The target is a nucleotidyltransferase domain-containing protein from Methanomicrobiales. Its binding site centres on a strand near the C terminus, with adjoining helices and the N-terminal segment.

Target sequence: MTDSALSRIIDVVVRTLDPDTIILFGSRARGDAREDSDFDICVLKDGITKRRPLARKLYRALYGVGAPVELIVETPGVFVKNKDNPHLIYRDIARYGKVVYEKPHTG

Starting antibody Fv: VH: QVQLVQSGAEVKKPGSSVKVSCKASGYDFDFDYMHWVRQAPGQGLEWIGVILPATGKTAYNQKFKGRATITADKSTSTAYMELSSLRSEDTAVYYCARLNSNVASIPGILDVWGQGTLVTVSS VL: QIQLTQSPSSLSASVGDRVTITCSASSSVSYMYWYQQKPGKAPKAWIYKTSNLYSGVPSRFSGSGSGTDYTLTISSLQPEDFATYYCQQLGLFSSTFGGGTKVEIK

Predicted starting complex, target first:
Amino acid sequence: MTDSALSRIIDVVVRTLDPDTIILFGSRARGDAREDSDFDICVLKDGITKRRPLARKLYRALYGVGAPVELIVETPGVFVKNKDNPHLIYRDIARYGKVVYEKPHTG
Amino acid sequence: QVQLVQSGAEVKKPGSSVKVSCKASGYDFDFDYMHWVRQAPGQGLEWIGVILPATGKTAYNQKFKGRATITADKSTSTAYMELSSLRSEDTAVYYCARLNSNVASIPGILDVWGQGTLVTVSS
Amino acid sequence: QIQLTQSPSSLSASVGDRVTITCSASSSVSYMYWYQQKPGKAPKAWIYKTSNLYSGVPSRFSGSGSGTDYTLTISSLQPEDFATYYCQQLGLFSSTFGGGTKVEIK
């Protein structure tokens, strides 16, 4: 098993809230990241009613993961609704984001 | 220009192993998925497995679990598929193929394929 | 694991004919993917997300379906459409191919 920072981040996020999708975005996804750049991580989970408490839970769970992480926690519906809005980060995620985890389909 | 270039044809004896390489260029190798697919002569396409190079995470067709090992070398942008305990029915063309991980492309398609590597298993 | 059954396994048709190839999944899938393969060549991406034509695919091709039943249709067969067509269920970490349908021109 590869022990990369990205792999550790994905494992923590999956264990903590069982998301539908994890997307890497920002400079690392665009290919212009420096070695010390943050991991910009968008976590999509259906059924979220309170995003901020879940984000705080994730930040706590990621403490000590060994890499700086910036989180967005959102529902797939809100993401899709806003993905073309030039004033929101969701456009950058939609244009340059890389899907690095998708929840297995049970069927 | 996105390109996948595979290693050359191999002739192997039963019971041995083969390791096929797939060198990628023209895209961000680390974050796109690399699939391996084979095709026996006159037969259909058969999925072997996949790797995400950035994490090293793999998954395999159950048929090949225990015999197939898929790896990636990020420093050379090269994926590998090793098949052990070869039998005559493993004679096939082996392909690597990329699944683009971009959000707009998911669920995506295997859009770029290597040229294929013929592996012949004979006594 | 999902099995895909393509039908027919082969067919012969004349230039100008309408051709329909079917792909049945053993359980419901969200999307179906299609590839064209000519002898001695790697497969080419053809139809993605059930009904979207990949870049460069002629408009005489179409895909449809949902649940377990999917089709690829050629509205007016051309000589260059001689090939084998494969359906595929595809996820980030999983895949299954159908058995293929060989299309021959009379």

HC and LC mark the binder's heavy and light chains, each numbered sequentially. All structures and binding effects here are computed, not measured.

## Mutant 1: HC Gly108

With asparagine in place of HC Gly108, predicted binding is weaker than for the starting design. Neither residue at this CDR-H3 position keeps contact with the target, so the cost may lie in loop shape.

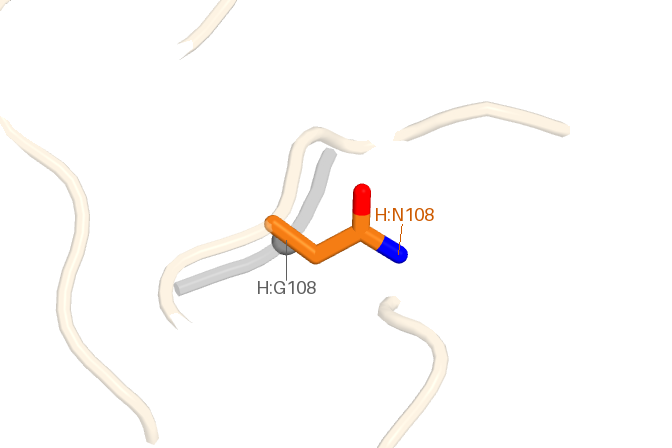
Asparagine (orange) replaces HC Gly108 (gray), with no target residue (blue in other close-ups) near enough to draw. Only one of the repeated predictions is pictured each time, with dashes for its possible hydrogen bonds; the text goes by what most predictions agree on, which may be fewer bonds.

## Mutant 2: HC Tyr33

The variant with leucine in place of HC Tyr33 shows reduced predicted binding. This CDR-H1 tyrosine hydrogen-bonds to the backbone of target Val99. Leucine, shorter and without a hydroxyl, makes no lasting contact.

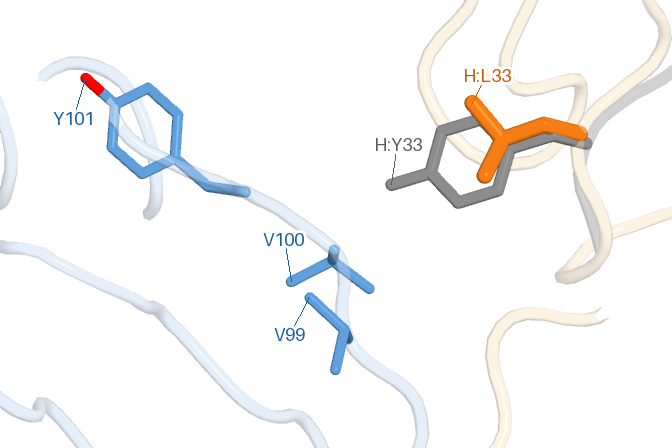
Leucine replaces HC Tyr33 beside target Val99, Val100 and Tyr101.

## Mutant 3: HC Ser101 and Val103

Consider glycine in place of HC Ser101 and isoleucine in place of HC Val103. Together they are predicted to hurt binding badly. The original residues pair backbone to backbone with target Val99 and Gly97, respectively, and the valine nestles against target Ile23, Phe79 and Ala94. The mutant cannot be placed reliably; added flexibility or crowding could be responsible.

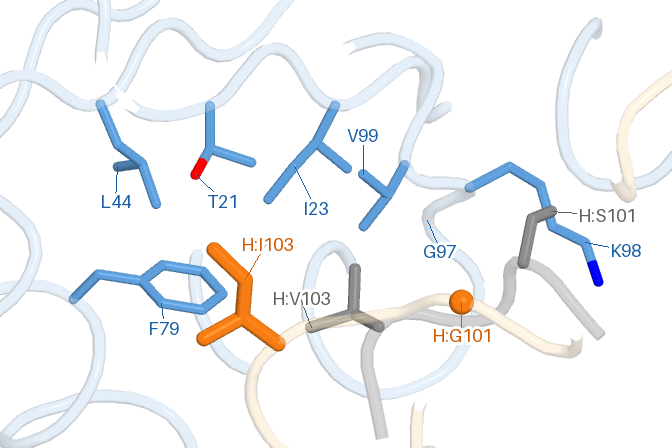
Glycine and isoleucine replace HC Ser101 and Val103 near target Ile23, Phe79, Gly97 and Val99.

## Mutant 4: HC Asp30

Threonine in place of HC Asp30 gives an improved predicted affinity. Neither residue steadily touches the target, so contacts do not explain the gain. This becomes the best design so far.

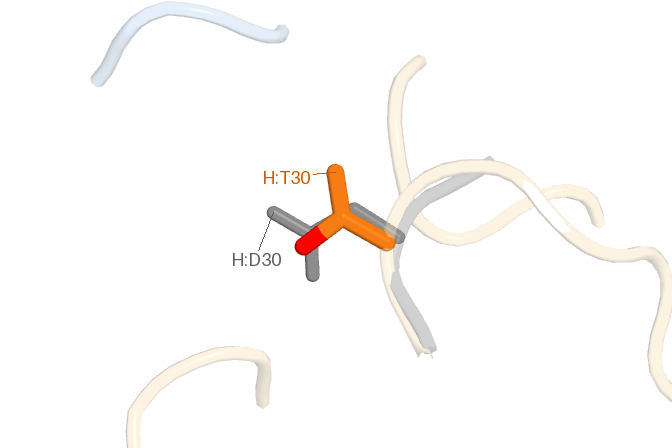
Threonine replaces HC Asp30, with no target residue near enough to draw.

## Mutant 5: HC Tyr33 and Ser101

Arginine in place of HC Tyr33, with alanine in place of HC Ser101, is computed to be strongly affinity-reducing. Both original residues hydrogen-bond to the backbone of target Val99. Changing them together leaves no dependable binding model, and their effects cannot be separated.

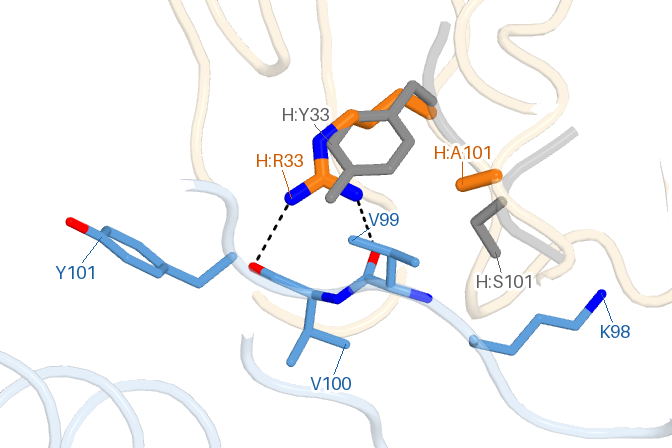
Arginine and alanine replace HC Tyr33 and Ser101 beside target Lys98 through Tyr101.

## Mutant 6: HC Gly108

For asparagine in place of HC Gly108, now alongside HC Thr30, the takeaway is that predicted binding deteriorates. Again neither residue engages the target, suggesting that the loop benefits from glycine's compactness or backbone freedom.

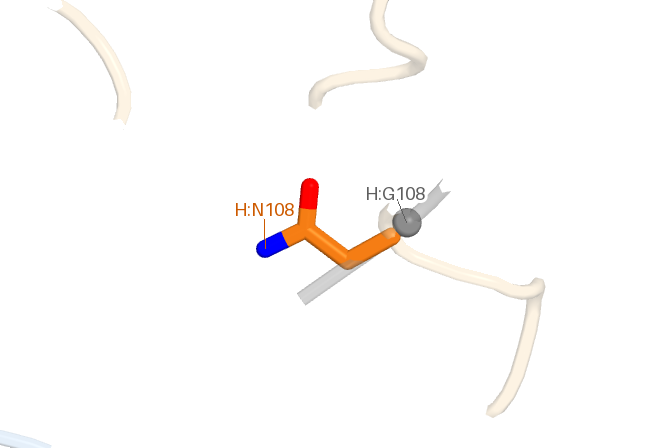
Asparagine replaces HC Gly108, with no target residue in drawing range.

## Mutant 7: HC Leu52 and Ala104

With phenylalanine in place of HC Leu52 and serine in place of HC Ala104, predicted binding is stronger than for the best design so far. Phenylalanine rests on target Val100 as leucine does, but offers a broader hydrophobic face. Where alanine only grazes target Ala94, serine forms a backbone-to-backbone hydrogen bond. Either change could account for the gain, and both carry forward.

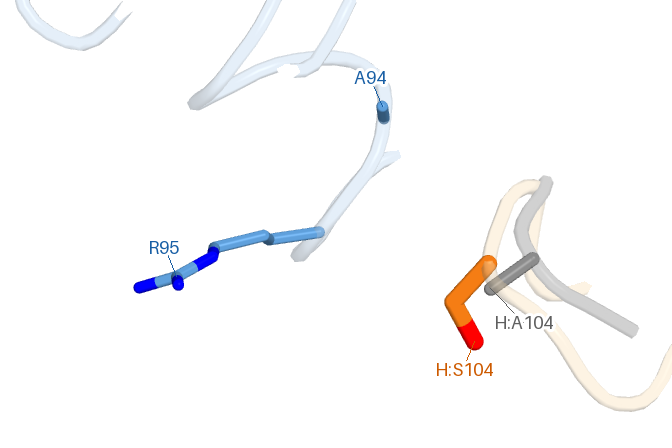
Serine replaces HC Ala104 beside target Ala94 and Arg95.

## Mutant 8: HC Asp32 and Tyr33

The variant with glutamine in place of HC Asp32 and leucine in place of HC Tyr33 shows greatly reduced predicted binding. It gives up a negative charge lightly touching target Lys98 and the tyrosine's hydrogen bonds to the backbone of target Val99 and Val100. Its position on the target becomes uncertain.

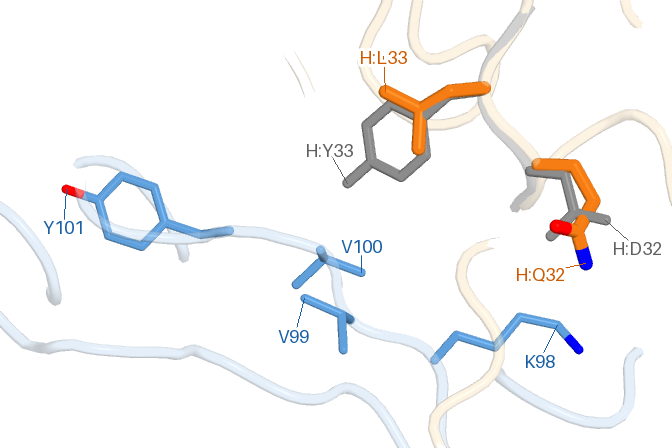
Glutamine and leucine replace HC Asp32 and Tyr33 near target Lys98 through Tyr101.

## Mutant 9: HC Asp28 and LC Ser95

Consider asparagine in place of HC Asp28 and glycine in place of LC Ser95. The pair is predicted to help binding. Aspartate brushes target Gly31, while asparagine also skims target Arg28 and Ala29. Nearby, HC Asp32 gains a salt bridge to target Lys98. The LC position has no stable target contact before or after. Both substitutions are kept.

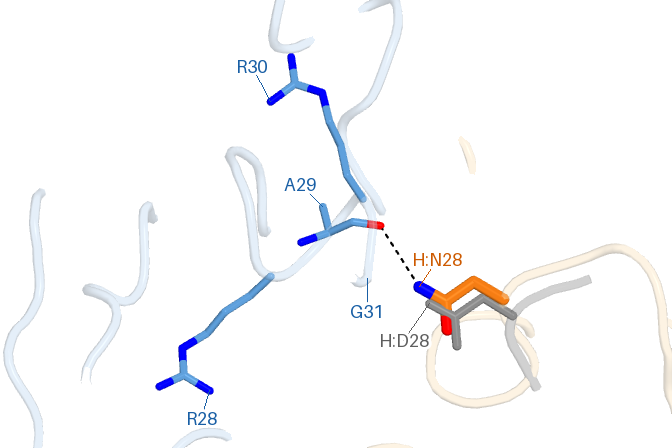
Asparagine replaces HC Asp28 near target Arg28 through Gly31.

## Mutant 10: HC Lys57 and Val103

Introduced together, serine in place of HC Lys57 and alanine in place of HC Val103 compromise predicted affinity. Serine loses the lysine's packing against target Met1. Alanine retains target Ile23 and the backbone bond to Gly97, but no longer reaches target Phe79 or Ala94, suggesting an underfilled hydrophobic pocket. HC Ser104 also loses a hydrogen bond to target Ala94.

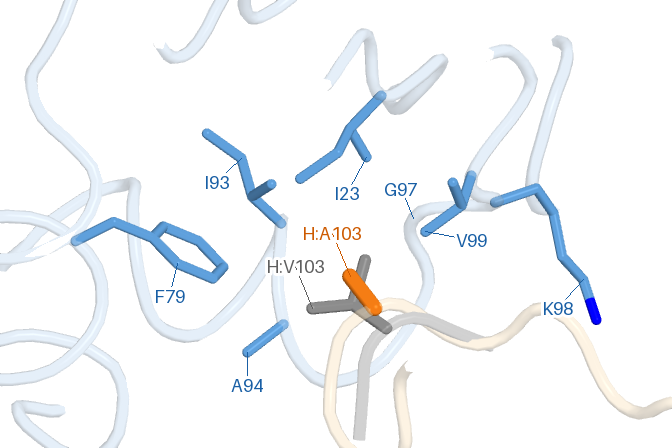
Alanine replaces HC Val103 among target Ile23, Phe79, Ala94 and Gly97.

## Mutant 11: HC Ile106 and LC Leu92

Leucine in place of HC Ile106, with asparagine in place of LC Leu92, is modelled as strongly affinity-reducing. HC Ile106 has no persistent target contact in the best design so far, whereas LC Leu92 lies against target Tyr101 and Glu102. Polar asparagine may suit that packing poorly, but no trustworthy complex emerges to show it.

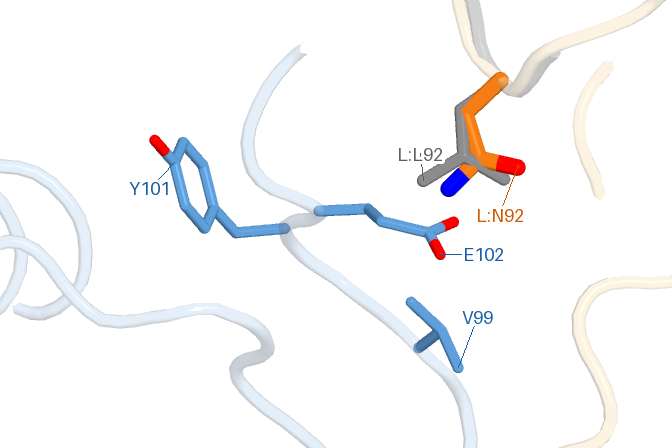
Asparagine replaces LC Leu92 near target Val99, Tyr101 and Glu102.

## Mutant 12: HC Asn28

For aspartate back in place of HC Asn28, the takeaway is that predicted binding holds about steady. The glancing loop contacts disappear, as does the salt bridge between HC Asp32 and target Lys98, so neither seems decisive. This points to LC Gly95 as the likelier source of mutant 9's gain, though contacts offer no reason. HC Asn28 stays.

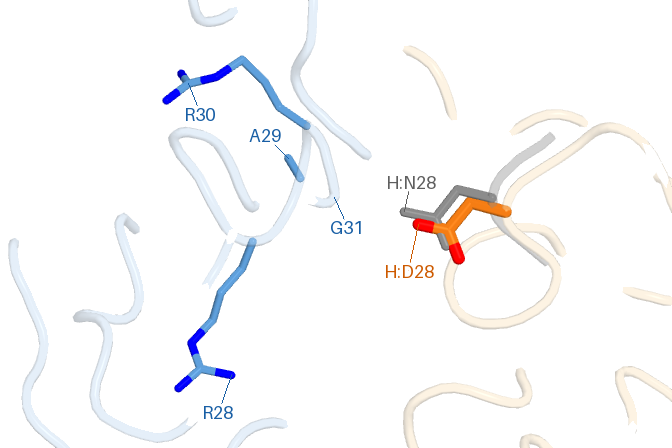
Aspartate replaces HC Asn28 near target Arg28 through Gly31.

## Mutant 13: HC Ser101

With arginine in place of HC Ser101, predicted binding is far weaker than for the best design so far. Arginine keeps the backbone bond to target Val99, adds packing there and forms a salt bridge with target Glu102. HC Asn100 and Asn102 gain hydrogen bonds to target Lys98, but HC Asn102 loses its bond to the backbone of target Arg95. The long side chain may rearrange CDR-H3 at a cost the new contacts cannot repay.

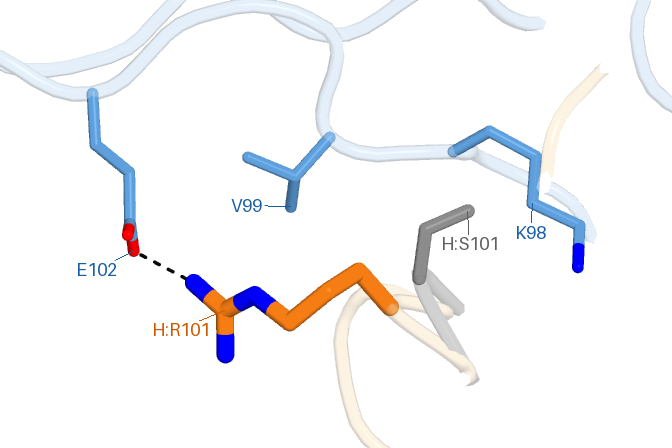
Arginine replaces HC Ser101 beside target Lys98, Val99 and Glu102.

## Mutant 14: HC Ser101 and LC Leu92

The variant with tryptophan in place of HC Ser101 and phenylalanine in place of LC Leu92 shows sharply reduced predicted binding. The serine bonds to target Val99, and the leucine meets target Tyr101 and Glu102. Two aromatic groups may crowd this strand, although the mutant's bound arrangement is unresolved.

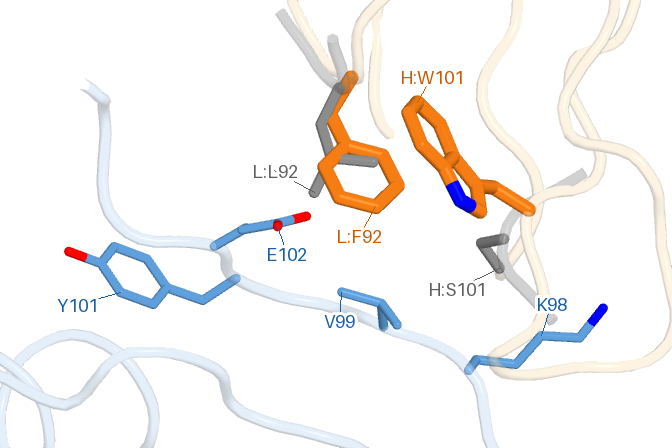
Tryptophan and phenylalanine replace HC Ser101 and LC Leu92 near target Val99, Tyr101 and Glu102.

## Mutant 15: HC Asn102 and LC Ser27

Consider glutamate in place of HC Asn102 and histidine in place of LC Ser27. They are predicted to hurt binding severely. Asparagine hydrogen-bonds to the backbone of target Arg95; glutamate, whose charged side chain cannot donate a hydrogen bond, merely grazes target Gly97 and Lys98. HC Ser104 also loses its bonds to target Ala94. These losses apparently outweigh the histidine's new packing against target Thr106.

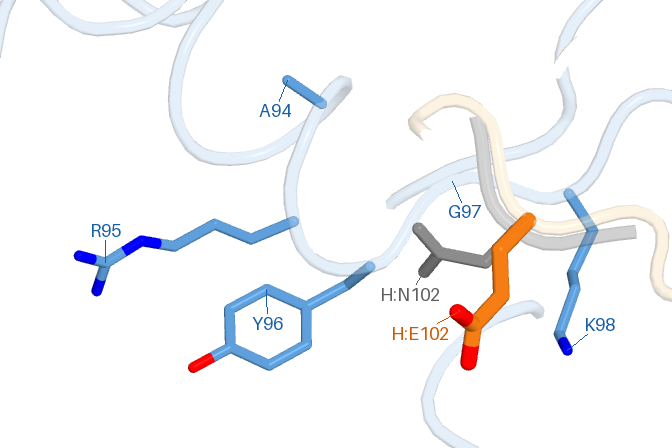
Glutamate replaces HC Asn102 beside target Ala94 through Lys98.

## Mutant 16: HC Tyr33 and LC Leu92

Introduced together, leucine in place of HC Tyr33 and alanine in place of LC Leu92 give a much lower predicted affinity. One removes the hydroxyl available to target Val99, and the other trims the side chain lying against target Tyr101 and Glu102. No convincing binding mode remains.

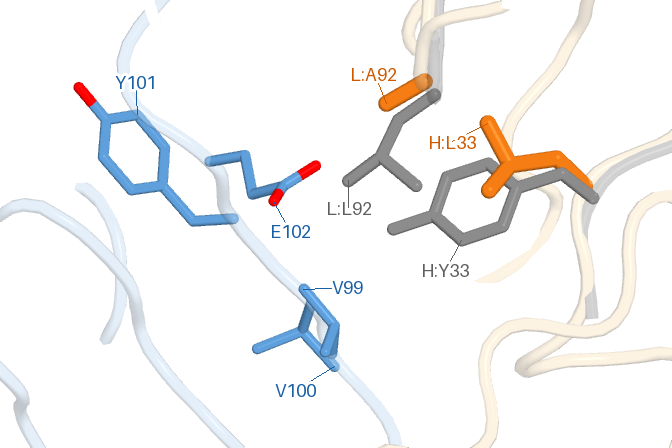
Leucine and alanine replace HC Tyr33 and LC Leu92 near target Val99 through Glu102.

## What the predictions favor

Mutant 9 is the best design overall, with far better predicted binding than the start. It carries HC Asn28, Thr30, Phe52 and Ser104, plus LC Gly95.

Final sequence: VH: QVQLVQSGAEVKKPGSSVKVSCKASGYNFTFDYMHWVRQAPGQGLEWIGVIFPATGKTAYNQKFKGRATITADKSTSTAYMELSSLRSEDTAVYYCARLNSNVSSIPGILDVWGQGTLVTVSS VL: QIQLTQSPSSLSASVGDRVTITCSASSSVSYMYWYQQKPGKAPKAWIYKTSNLYSGVPSRFSGSGSGTDYTLTISSLQPEDFATYYCQQLGLFSGTFGGGTKVEIK

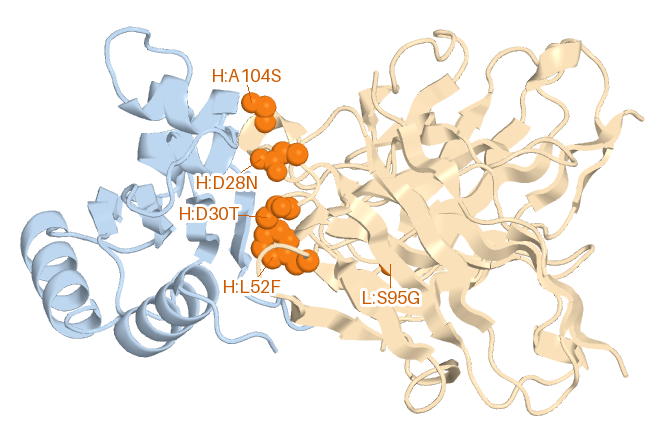
The final complex shows the target in pale blue, the binder in pale orange and side chains changed from the start as orange spheres.

The predictions favor a binder that hydrogen-bonds to the target's backbone: HC Tyr33 and Ser101 to target Val99, HC Asn102 to target Arg95, HC Val103 to target Gly97 and HC Ser104 to target Ala94. That means tyrosine at HC 33 and compact polar residues around a valine that fits against target Ile23 and Phe79.

Hydrophobic side chains flank these bonds, with HC Phe31 on target Leu24 and Lys98, HC Phe52 on target Val100 and LC Leu92 on target Tyr101 and Glu102. Away from direct contact, the models prefer HC Thr30, HC Gly108 and probably LC Gly95.

Single substitutions argue against leucine at HC 33, arginine at HC 101 and asparagine at HC 108. Replacing HC Asn102, HC Val103 or LC Leu92 also looks risky, though that evidence comes only from paired substitutions. Above all, the predictions discourage trading CDR-H3's hydrogen bonds to the target backbone for extra side-chain contacts.